# A two-helix minibinder against an Nmd3 N-terminal domain-containing protein

The target is an Nmd3 N-terminal domain-containing protein from the Patescibacteria group, possibly a single domain of it: MRNFFEKTSWPFPGSKKETTEFGKAKRDISVCEKCGAAFWQKSWHRRLEDIPDYEKENTHSGICPACQMIADNRYEGEIIIENVPEEKKGEIENLIGNFSETAFREDPMDRIISIQTVAKGMLRVLTTENQMAQQLAKKIKKTFKGKVSLTHSRRESTLRAKIILP

The starting design is a 65-residue minibinder: GKITEEEMEEIVKKFKEAYDRVLEIADDLRKAGLLTEDEAMEIYYRAYRARKQFRRIVREWEKQQ

The predicted pose of the binder on its target:
């Protein structure tokens, strides 16, 4: 079996892997002035400081899509968690926080927008990217043994997960 | 699907070329003043998401070989 997308190790998440996988891009650097994320070498990087100084000569600043989505409360992933026992709320929030940190390191465009208690025993989690909702729902199901249902809206490009805890 | 490794290799090549062209077009439009930096970043983001999905599809195909 041929591996068409090799994984390589690199001190900066994604940059060397993307250079190997899709070839080298000769492009200006686009940097988000809100979060510091940069589009360089055909990929999003967590921050400009992860990019060698000699490549920073042609930098352009703006507001990245993730920060725009957070500011506008636009989301493509939603998770509703029901039957949350008060004593488990902290554990669930910690799991979401750890997921958020891992997702951001892998792709700075993958954000948790908000975690809200919307009713007693009910949490609502919003994500910038729709597959994040599915991935997080799977982790919550695995840890807390809930039942998960998924709905995908093609019109909105939104994935909605509902998790009912036992 | 039933496609050969050679056929998948060609599809991957076509996708890589398309990805490069989308990024290049967005950059050209930004330099021409037809896109703001924010709008160009939106195109980079959407192309990048398409690439992540394509990579998933290829990896699922690889598991079936």
């Amino acid at each position: 079996m041929r591996n068409f997308f090799e994984k390589t190790s690199w001190p900066f998440p994604g940059s060397k892997k993307e250079t190997t996988e899709f070839g080298k891009a000769k492009r200006d650097i686009s940097v988000c002035e809100k979060c510091g994320a940069a589009f360089w070498q055909k990929s999003w990087h967590r921050r400009l400081e992860d990019i060698p100084d000699y490549e920073k000569e042609n930098t352009h600043s703006g507001i990245c899509p993730a920060c725009q989505m957070i500011a506008d409360n636009r989301y493509e992933g939603e998770i509703i968690i029901e039957n949350v026992p008060e004593e488990k709320k902290g554990e669930i929030e910690n799991l979401i926080g750890n997921f958020s940190e891992t997702a951001f390191r892998e792709d700075p465009m993958d954000r948790i927008i908000s975690i809200q208690t919307v009713a007693k025993g009910m949490l609502r989690v919003l994500t910038t990217e729709n597959q994040m909702a599915q991935q997080l729902a799977k982790k919550i199901k695995k840890t807390f043994k809930g039942k998960v249902s998924l709905t995908h809206s093609r019109r909105e490009s939104t994935l909605r997960a509902k998790i009912i805890l036992p | 699907g039933k496609i050969t490794e050679e056929e998948m290799e060609e599809i991957v090549k076509k996708f890589k070329e398309a990805y490069d062209r989308v990024l290049e077009i967005a950059d050209d439009l930004r330099k021409a003043g037809l896109l703001t930096e924010d709008e160009a970043m939106e195109i980079y983001y959407r192309a990048y998401r398409a690439r992540k999905q394509f990579r998933r599809i290829v990896r699922e195909w690889e598991k079936q070989q």

The site spans several parts of the target. F4, F5 and F22 offer aromatic surfaces, which meet the early part of binder helix 1 and the far end of helix 2. The first half of helix 2 lies against target S30, F39, S43, W44 and the stretch from H60 to P65. Beside these is an acidic patch formed by target E76, D107, D110 and E129.

All the structures and binding outcomes here come from computation, and none has been measured. Each step edits the parent sequence, meaning the best design so far, and is judged against it.

## The target's N-terminus and the rim near D28

Step 1 makes the edit E62M near the end of helix 2, and predicted binding is essentially unchanged. The binder's glutamate packs against target M1 and F4 and hydrogen-bonds to the F4 backbone. Methionine keeps only the F4 packing, and two contacts elsewhere also lapse. The hydrogen bond therefore seems dispensable when another long side chain covers the ring. The parent sequence keeps E62.

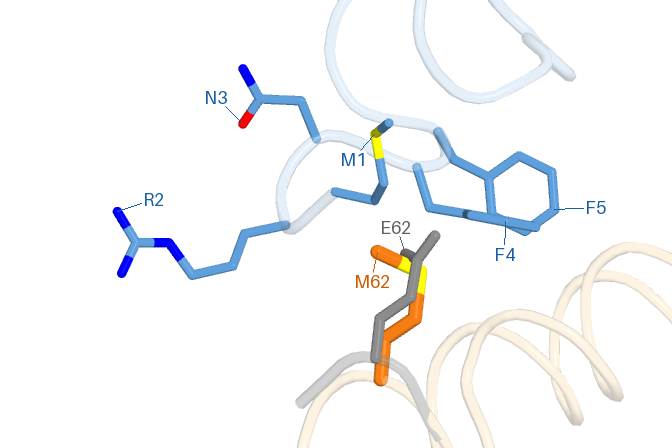
E62M beside target M1 to F5, with the old side chain in gray, the new one in orange and target residues in blue. In every panel, a dashed line is a polar contact in that particular model; the discussion ignores those that don't recur across predictions.

Step 2 tries D27E in helix 1, and predicted affinity falls sharply. Binder D27 sits close to target D28, a pairing of like charges, and the variant cannot be placed on the target with confidence. A longer acid might aggravate the repulsion, but without a reliable structure the size of the loss is unexplained. The edit is dropped.

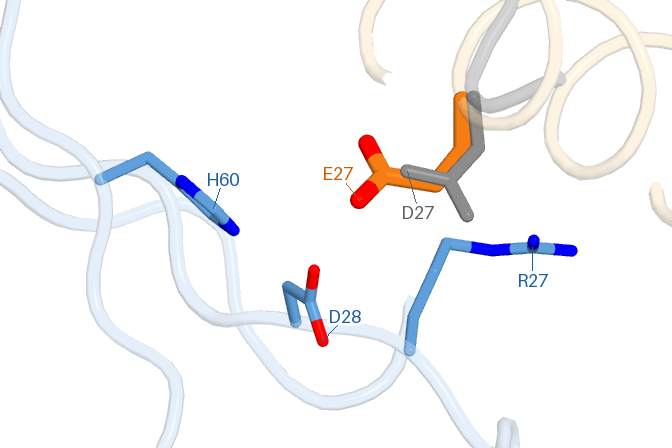
D27E laid onto the parent's pose, near target R27, D28 and H60.

With R55K in helix 2, step 3 greatly improves predicted binding. Arginine packs on target F5, and lysine preserves that contact while adding a salt bridge to target E21. Farther along the interface, binder M41 exchanges target V31 for I63. Lysine plausibly suits this spot because its methylene chain can lie against the ring while its compact charged tip reaches the acid. R55K joins the parent sequence.

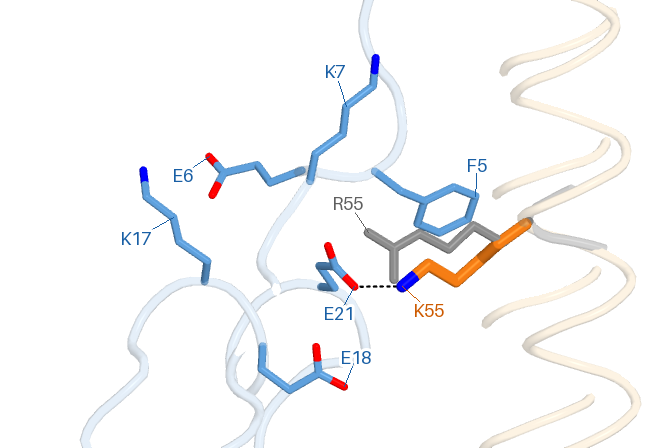
R55K with target F5, E18, E21 and their neighbors.

Step 4 introduces M8Q in helix 1, which reduces predicted binding. Methionine rests on target F4, whereas glutamine finds no lasting partner. Binder E9, F15 and K16 also lose packing on target F4, F22 and F5, respectively. The two side chains are similar in length, so the likely problem is a polar amide facing an aromatic ring. M8 stays.

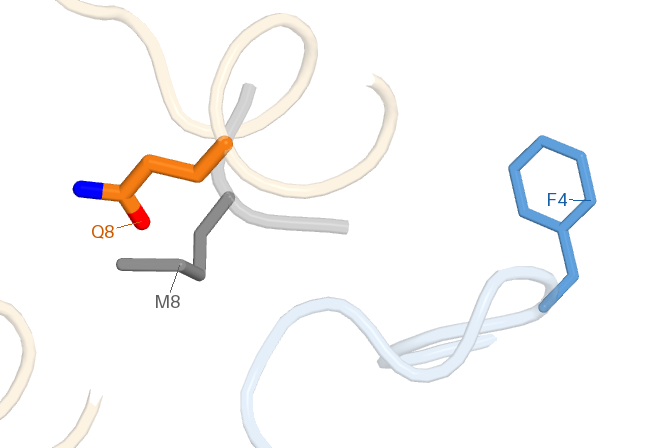
M8Q beside target F4.

## The body of helix 2

In step 5, Y48M lowers predicted affinity by a wide margin. The binder's tyrosine lies against target S43, W44 and D107. The methionine variant adopts a different pose, in which residue 48 meets target N130, Q131 and Q134. This suggests that the broad, rigid ring helps seat the helix in a way that a flexible chain cannot. Y48 is retained.

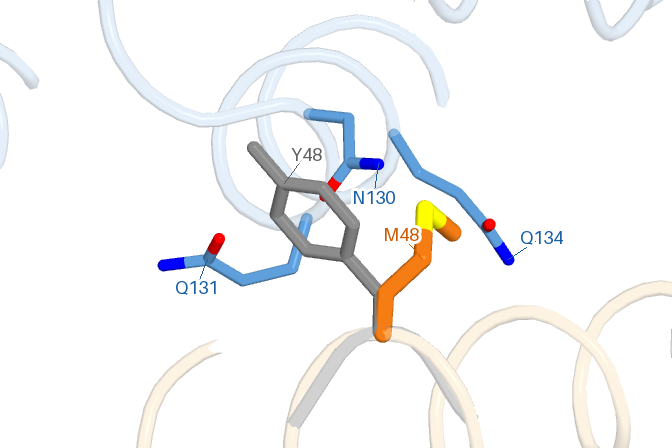
Y48M with the old binder laid onto the new pose, near target N130, Q131 and Q134.

Step 6 reverses a charge with E37R, and predicted binding is strongly reduced. The binder's glutamate hydrogen-bonds to target S30 and packs on H60, but arginine keeps only the packing. Binder R30 loses its own contact with target H60, and binder D38 loses its hydrogen bond to the target I63 backbone. A few new contacts elsewhere do not compensate. A bulky cation that cannot accept a hydrogen bond probably disturbs this polar network, and the edit is discarded.

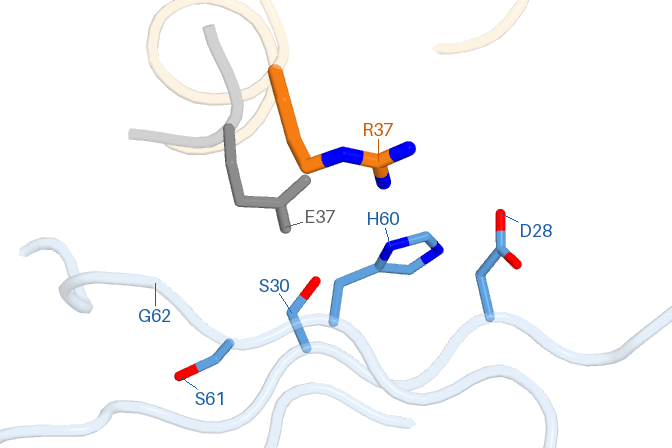
E37R among target D28, S30, H60, S61 and G62.

Step 7 combines E9Q/Y45N, and predicted affinity drops steeply. In the parent sequence, E9 forms a salt bridge with target R2 and packs on F4, while Y45 covers target P65 and M109. The variant has no dependable binding pose. One edit removes a charge and the other a large packing surface, so either or both could be responsible. Neither is kept.

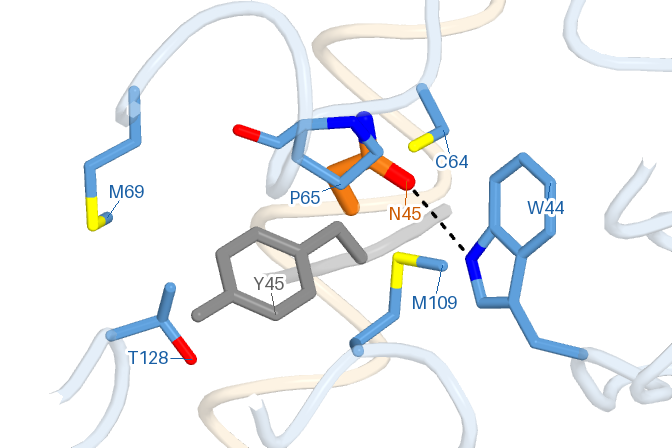
Y45N with target W44, C64, P65, M69, M109 and T128.

## The aromatic patch and its surroundings

Step 8 shortens a side chain with E62D, and the result is a large fall in predicted affinity. Binder E62 hydrogen-bonds to the target F4 backbone, while the aspartate variant yields no trustworthy complex. Since methionine is tolerated here without that bond, reach may matter more than charge. Aspartate is also a poorer helix former than either glutamate or methionine. E62 remains.

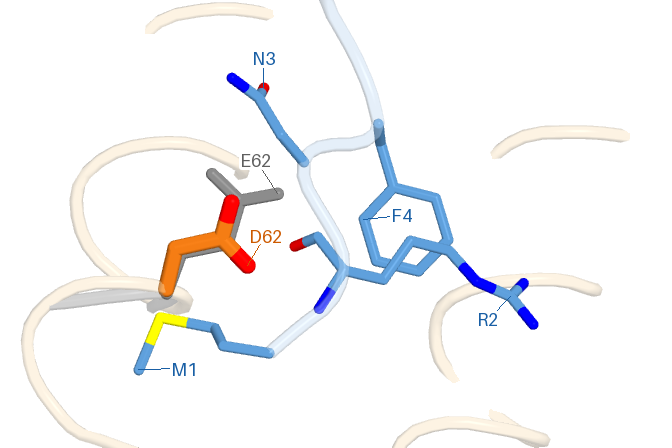
E62D laid onto the parent's pose, beside target M1, R2, N3 and F4.

Predicted binding is reduced in step 9 by Y44W/K55L. Tryptophan keeps the tyrosine's contact with target F39 and adds S30. Leucine gives up the lysine's contacts with target F5 and E21 and meets T8 and W10. The pose shifts, with binder M8 and E9 leaving target F4 for F12. Losing the charge at position 55 is a reasonable suspect, though the larger ring at 44 may also contribute. Both edits are set aside.

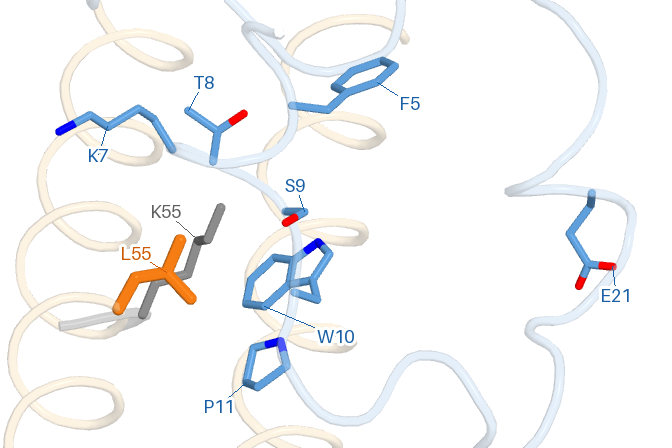
K55L near target F5, T8, W10 and E21.

Step 10 pairs E9D/Q65R, and predicted binding is greatly reduced. Binder E9 normally reaches target R2 and F4, and the terminal Q65 rests on target M1. The model cannot settle on an arrangement for this variant. Aspartate may be too short for the contacts of E9, or arginine may be unwelcome near the target's N-terminus. The pair does not distinguish these possibilities, and the parent sequence stands.

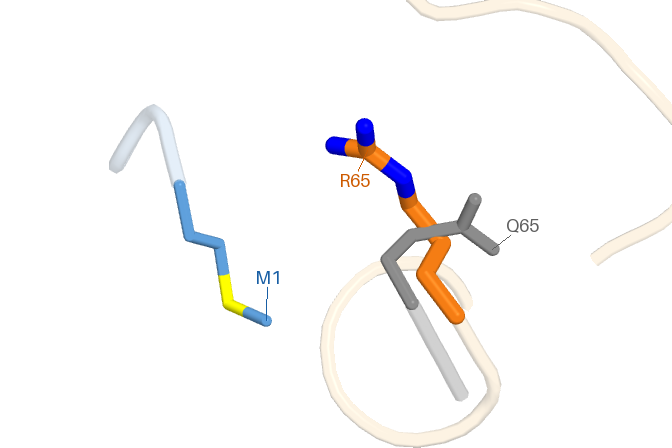
Q65R laid onto the parent's pose, beside target M1.

Step 11 applies K16H/D27E to helix 1, and predicted affinity falls. Lysine packs on target F5 and F22 and hydrogen-bonds to the E21 backbone, whereas histidine touches F5 and W10. Binder F15, Y19 and R51 all lose target F22 as well. Binder E27 packs against target D28, still like charge against like. The retreat from F22 may explain the loss, but it cannot be assigned to one edit, and neither is adopted.

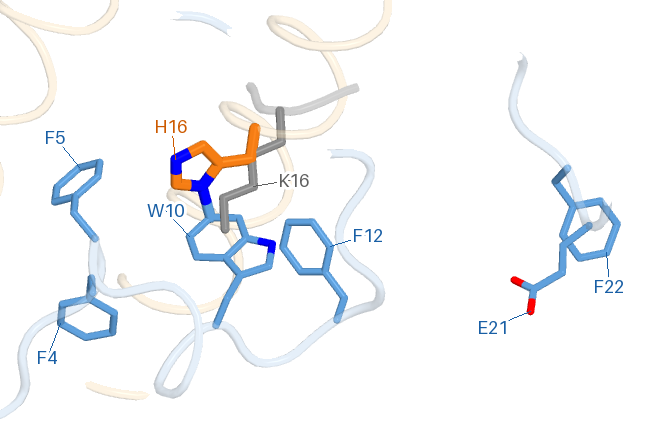
K16H among target F4, F5, W10, F12, E21 and F22.

## Around target S30, I63 and F5

Step 12 makes D38N/Y44F in helix 2, and predicted affinity rises. Asparagine retains the aspartate's hydrogen bond to the target I63 backbone, though not its packing there. Phenylalanine covers target F39 as tyrosine does. Binder R30 trades its salt bridge with target D28 for a hydrogen bond to S30, and binder R49 gains a salt bridge to target E129.

Each edit preserves shape while shedding a charge or a hydroxyl, which may lower the cost of stripping away water. Their separate contributions are unknown, and both enter the parent sequence.

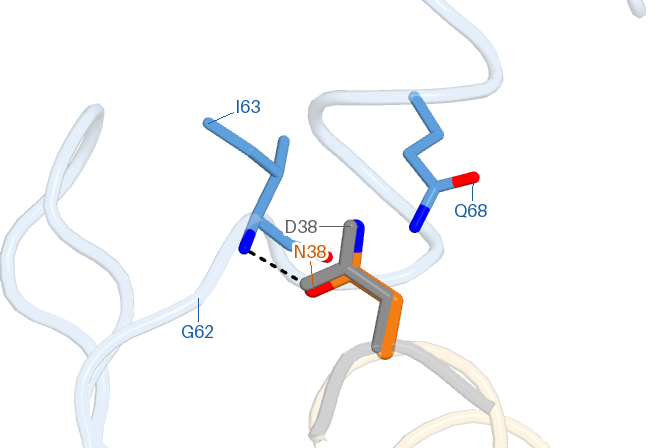
D38N beside target G62, I63 and Q68.

Step 13 tests E37N, which leaves predicted binding about the same. The glutamate's hydrogen bond to target S30 is replaced by bonds to H60 and the S61 backbone, and packing on H60 persists. Together with the arginine result, this suggests that position 37 needs a modest polar group but not necessarily a negative charge. The parent sequence keeps E37.

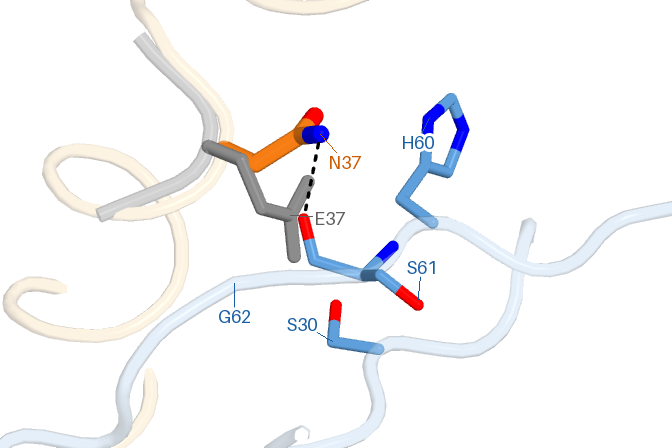
E37N with target S30, H60, S61 and G62.

F15M, the edit in step 14, reduces predicted binding. Binder F15 has no persistent target contact in the current parent sequence, and methionine gains one with target F5. However, binder R51 loses its hydrogen bonds to target S43 and the K42 backbone, and binder Q65 leaves target M1. The phenylalanine may support the two helices and so position other side chains. It is retained.

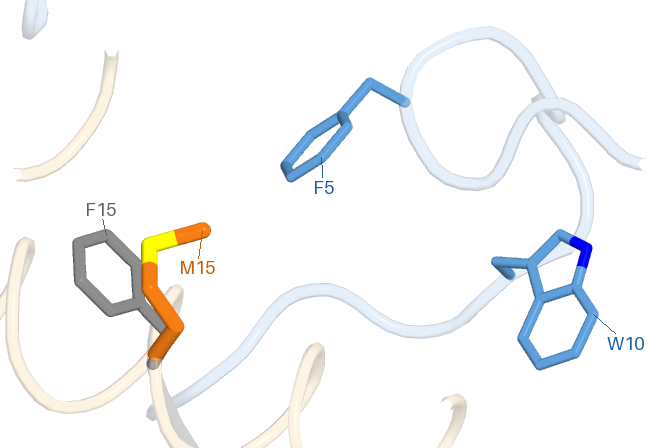
F15M near target F5 and W10.

Step 15 joins D27E/E37N, and predicted binding is effectively unchanged. Binder residue 27 moves from packing on target R27 to lying near the like-charged D28. N37 again gives up target S30, packing on H60 and S61 and bonding to the S61 backbone. The contrast with step 2 shows that the effect of D27E depends on the surrounding sequence, for reasons the contacts do not reveal. Neither edit is carried forward.

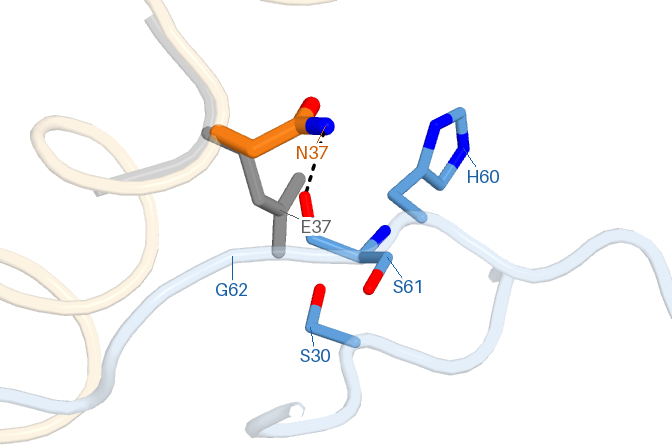
E37N, made together with D27E, beside target S30, H60, S61 and G62.

## The acidic patch and the start of helix 2

In step 16, R49A/K52R brings a large reduction in predicted binding. Binder R49 forms salt bridges with target E76 and E129, and alanine reaches neither. R52 retains the lysine's bridges to target D107 and D110 and adds packing on E129. Binder R56 picks up a bridge to target E129, but binder R30, M41 and R51 each lose a contact. Removing R49 is the likelier cause, although the pair cannot establish that. The parent sequence is left as it is.

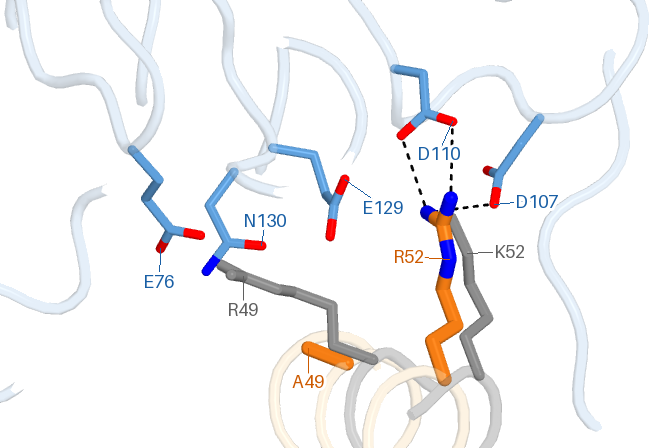
R49A/K52R facing target E76, D107, D110, E129 and N130.

Step 17 makes R46D/R59K, and predicted affinity declines. Aspartate forfeits the salt bridge between binder R46 and target E76, and binder R49 loses its bridge to target E129. Neither arginine nor lysine at position 59 holds a target contact. The charge reversal beside an acidic surface is thus the more plausible explanation, and both edits are dropped.

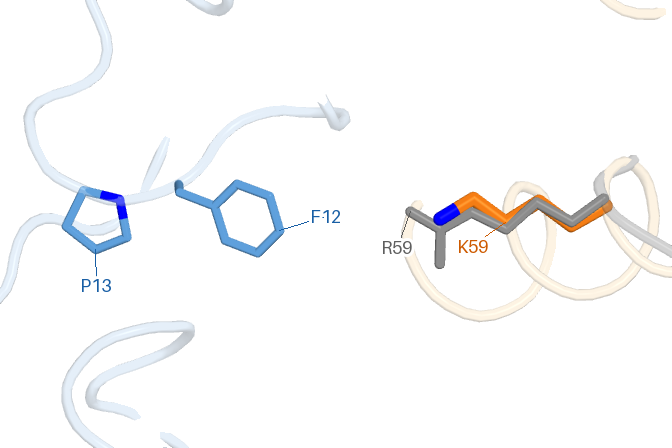
R59K near target F12 and P13.

With N38I in step 18, predicted affinity falls a long way. Isoleucine cannot make the asparagine's hydrogen bond to the target I63 backbone and finds no stable contact of its own. The pose shifts, separating binder L23, D27 and R30 from target F39, R27 and S30. Both aspartate and asparagine make that backbone bond, which suggests that it helps hold helix 2 in register. N38 stays.

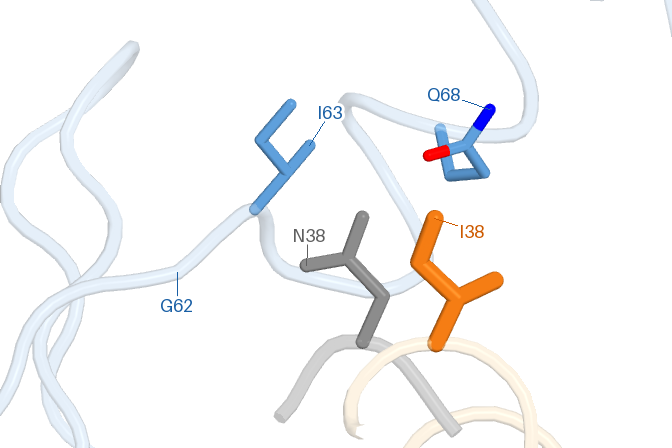
N38I beside target G62, I63 and Q68.

## What this target asks of a binder

The best design comes from step 12 and carries D38N/Y44F/R55K: GKITEEEMEEIVKKFKEAYDRVLEIADDLRKAGLLTENEAMEIFYRAYRARKQFKRIVREWEKQQ

Its predicted binding is greatly improved over the start, and its interface is modelled with confidence.

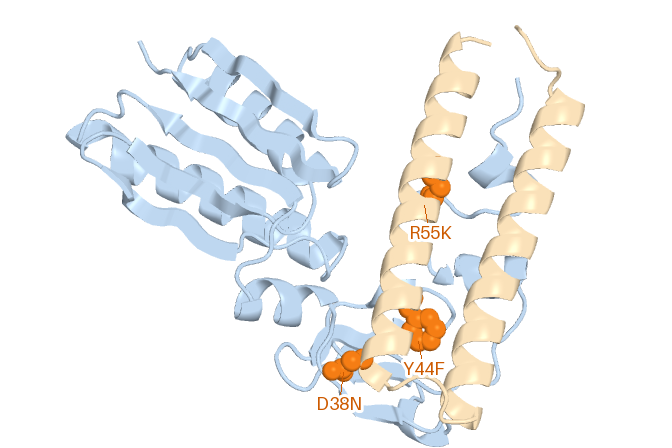
The whole final complex, with the target in pale blue, the binder in pale orange and the side chains that differ from the start as orange spheres.

At the center, the predictions favor an aromatic Y48 against target S43 and W44, with binder M41 and Y45 packing nearby. Binder position 38 needs a small polar side chain that can bond to the target I63 backbone. Asparagine there works well alongside F44, which covers target F39. Binder position 37 accepts glutamate or asparagine.

Across the acidic patch, the predictions favor positive charge from binder R46, R49 and K52, although these were edited only in pairs. At the aromatic patch, they favor long side chains: binder M8 and either glutamate or methionine at 62 against target F4, and K55 against target F5. R55K is the one gain traced to a single edit, though its salt bridge to target E21 does not persist in the final model. Binder F15 is worth keeping even without a steady target contact.

The predictions argue against a polar amide at 8, arginine at 37, isoleucine at 38, methionine at 15 or 48, and aspartate at 62. They also advise caution with edits at 9 and 16, whose paired variants all score poorly in predicted binding, and with glutamate at 27, which never brings a gain beside target D28.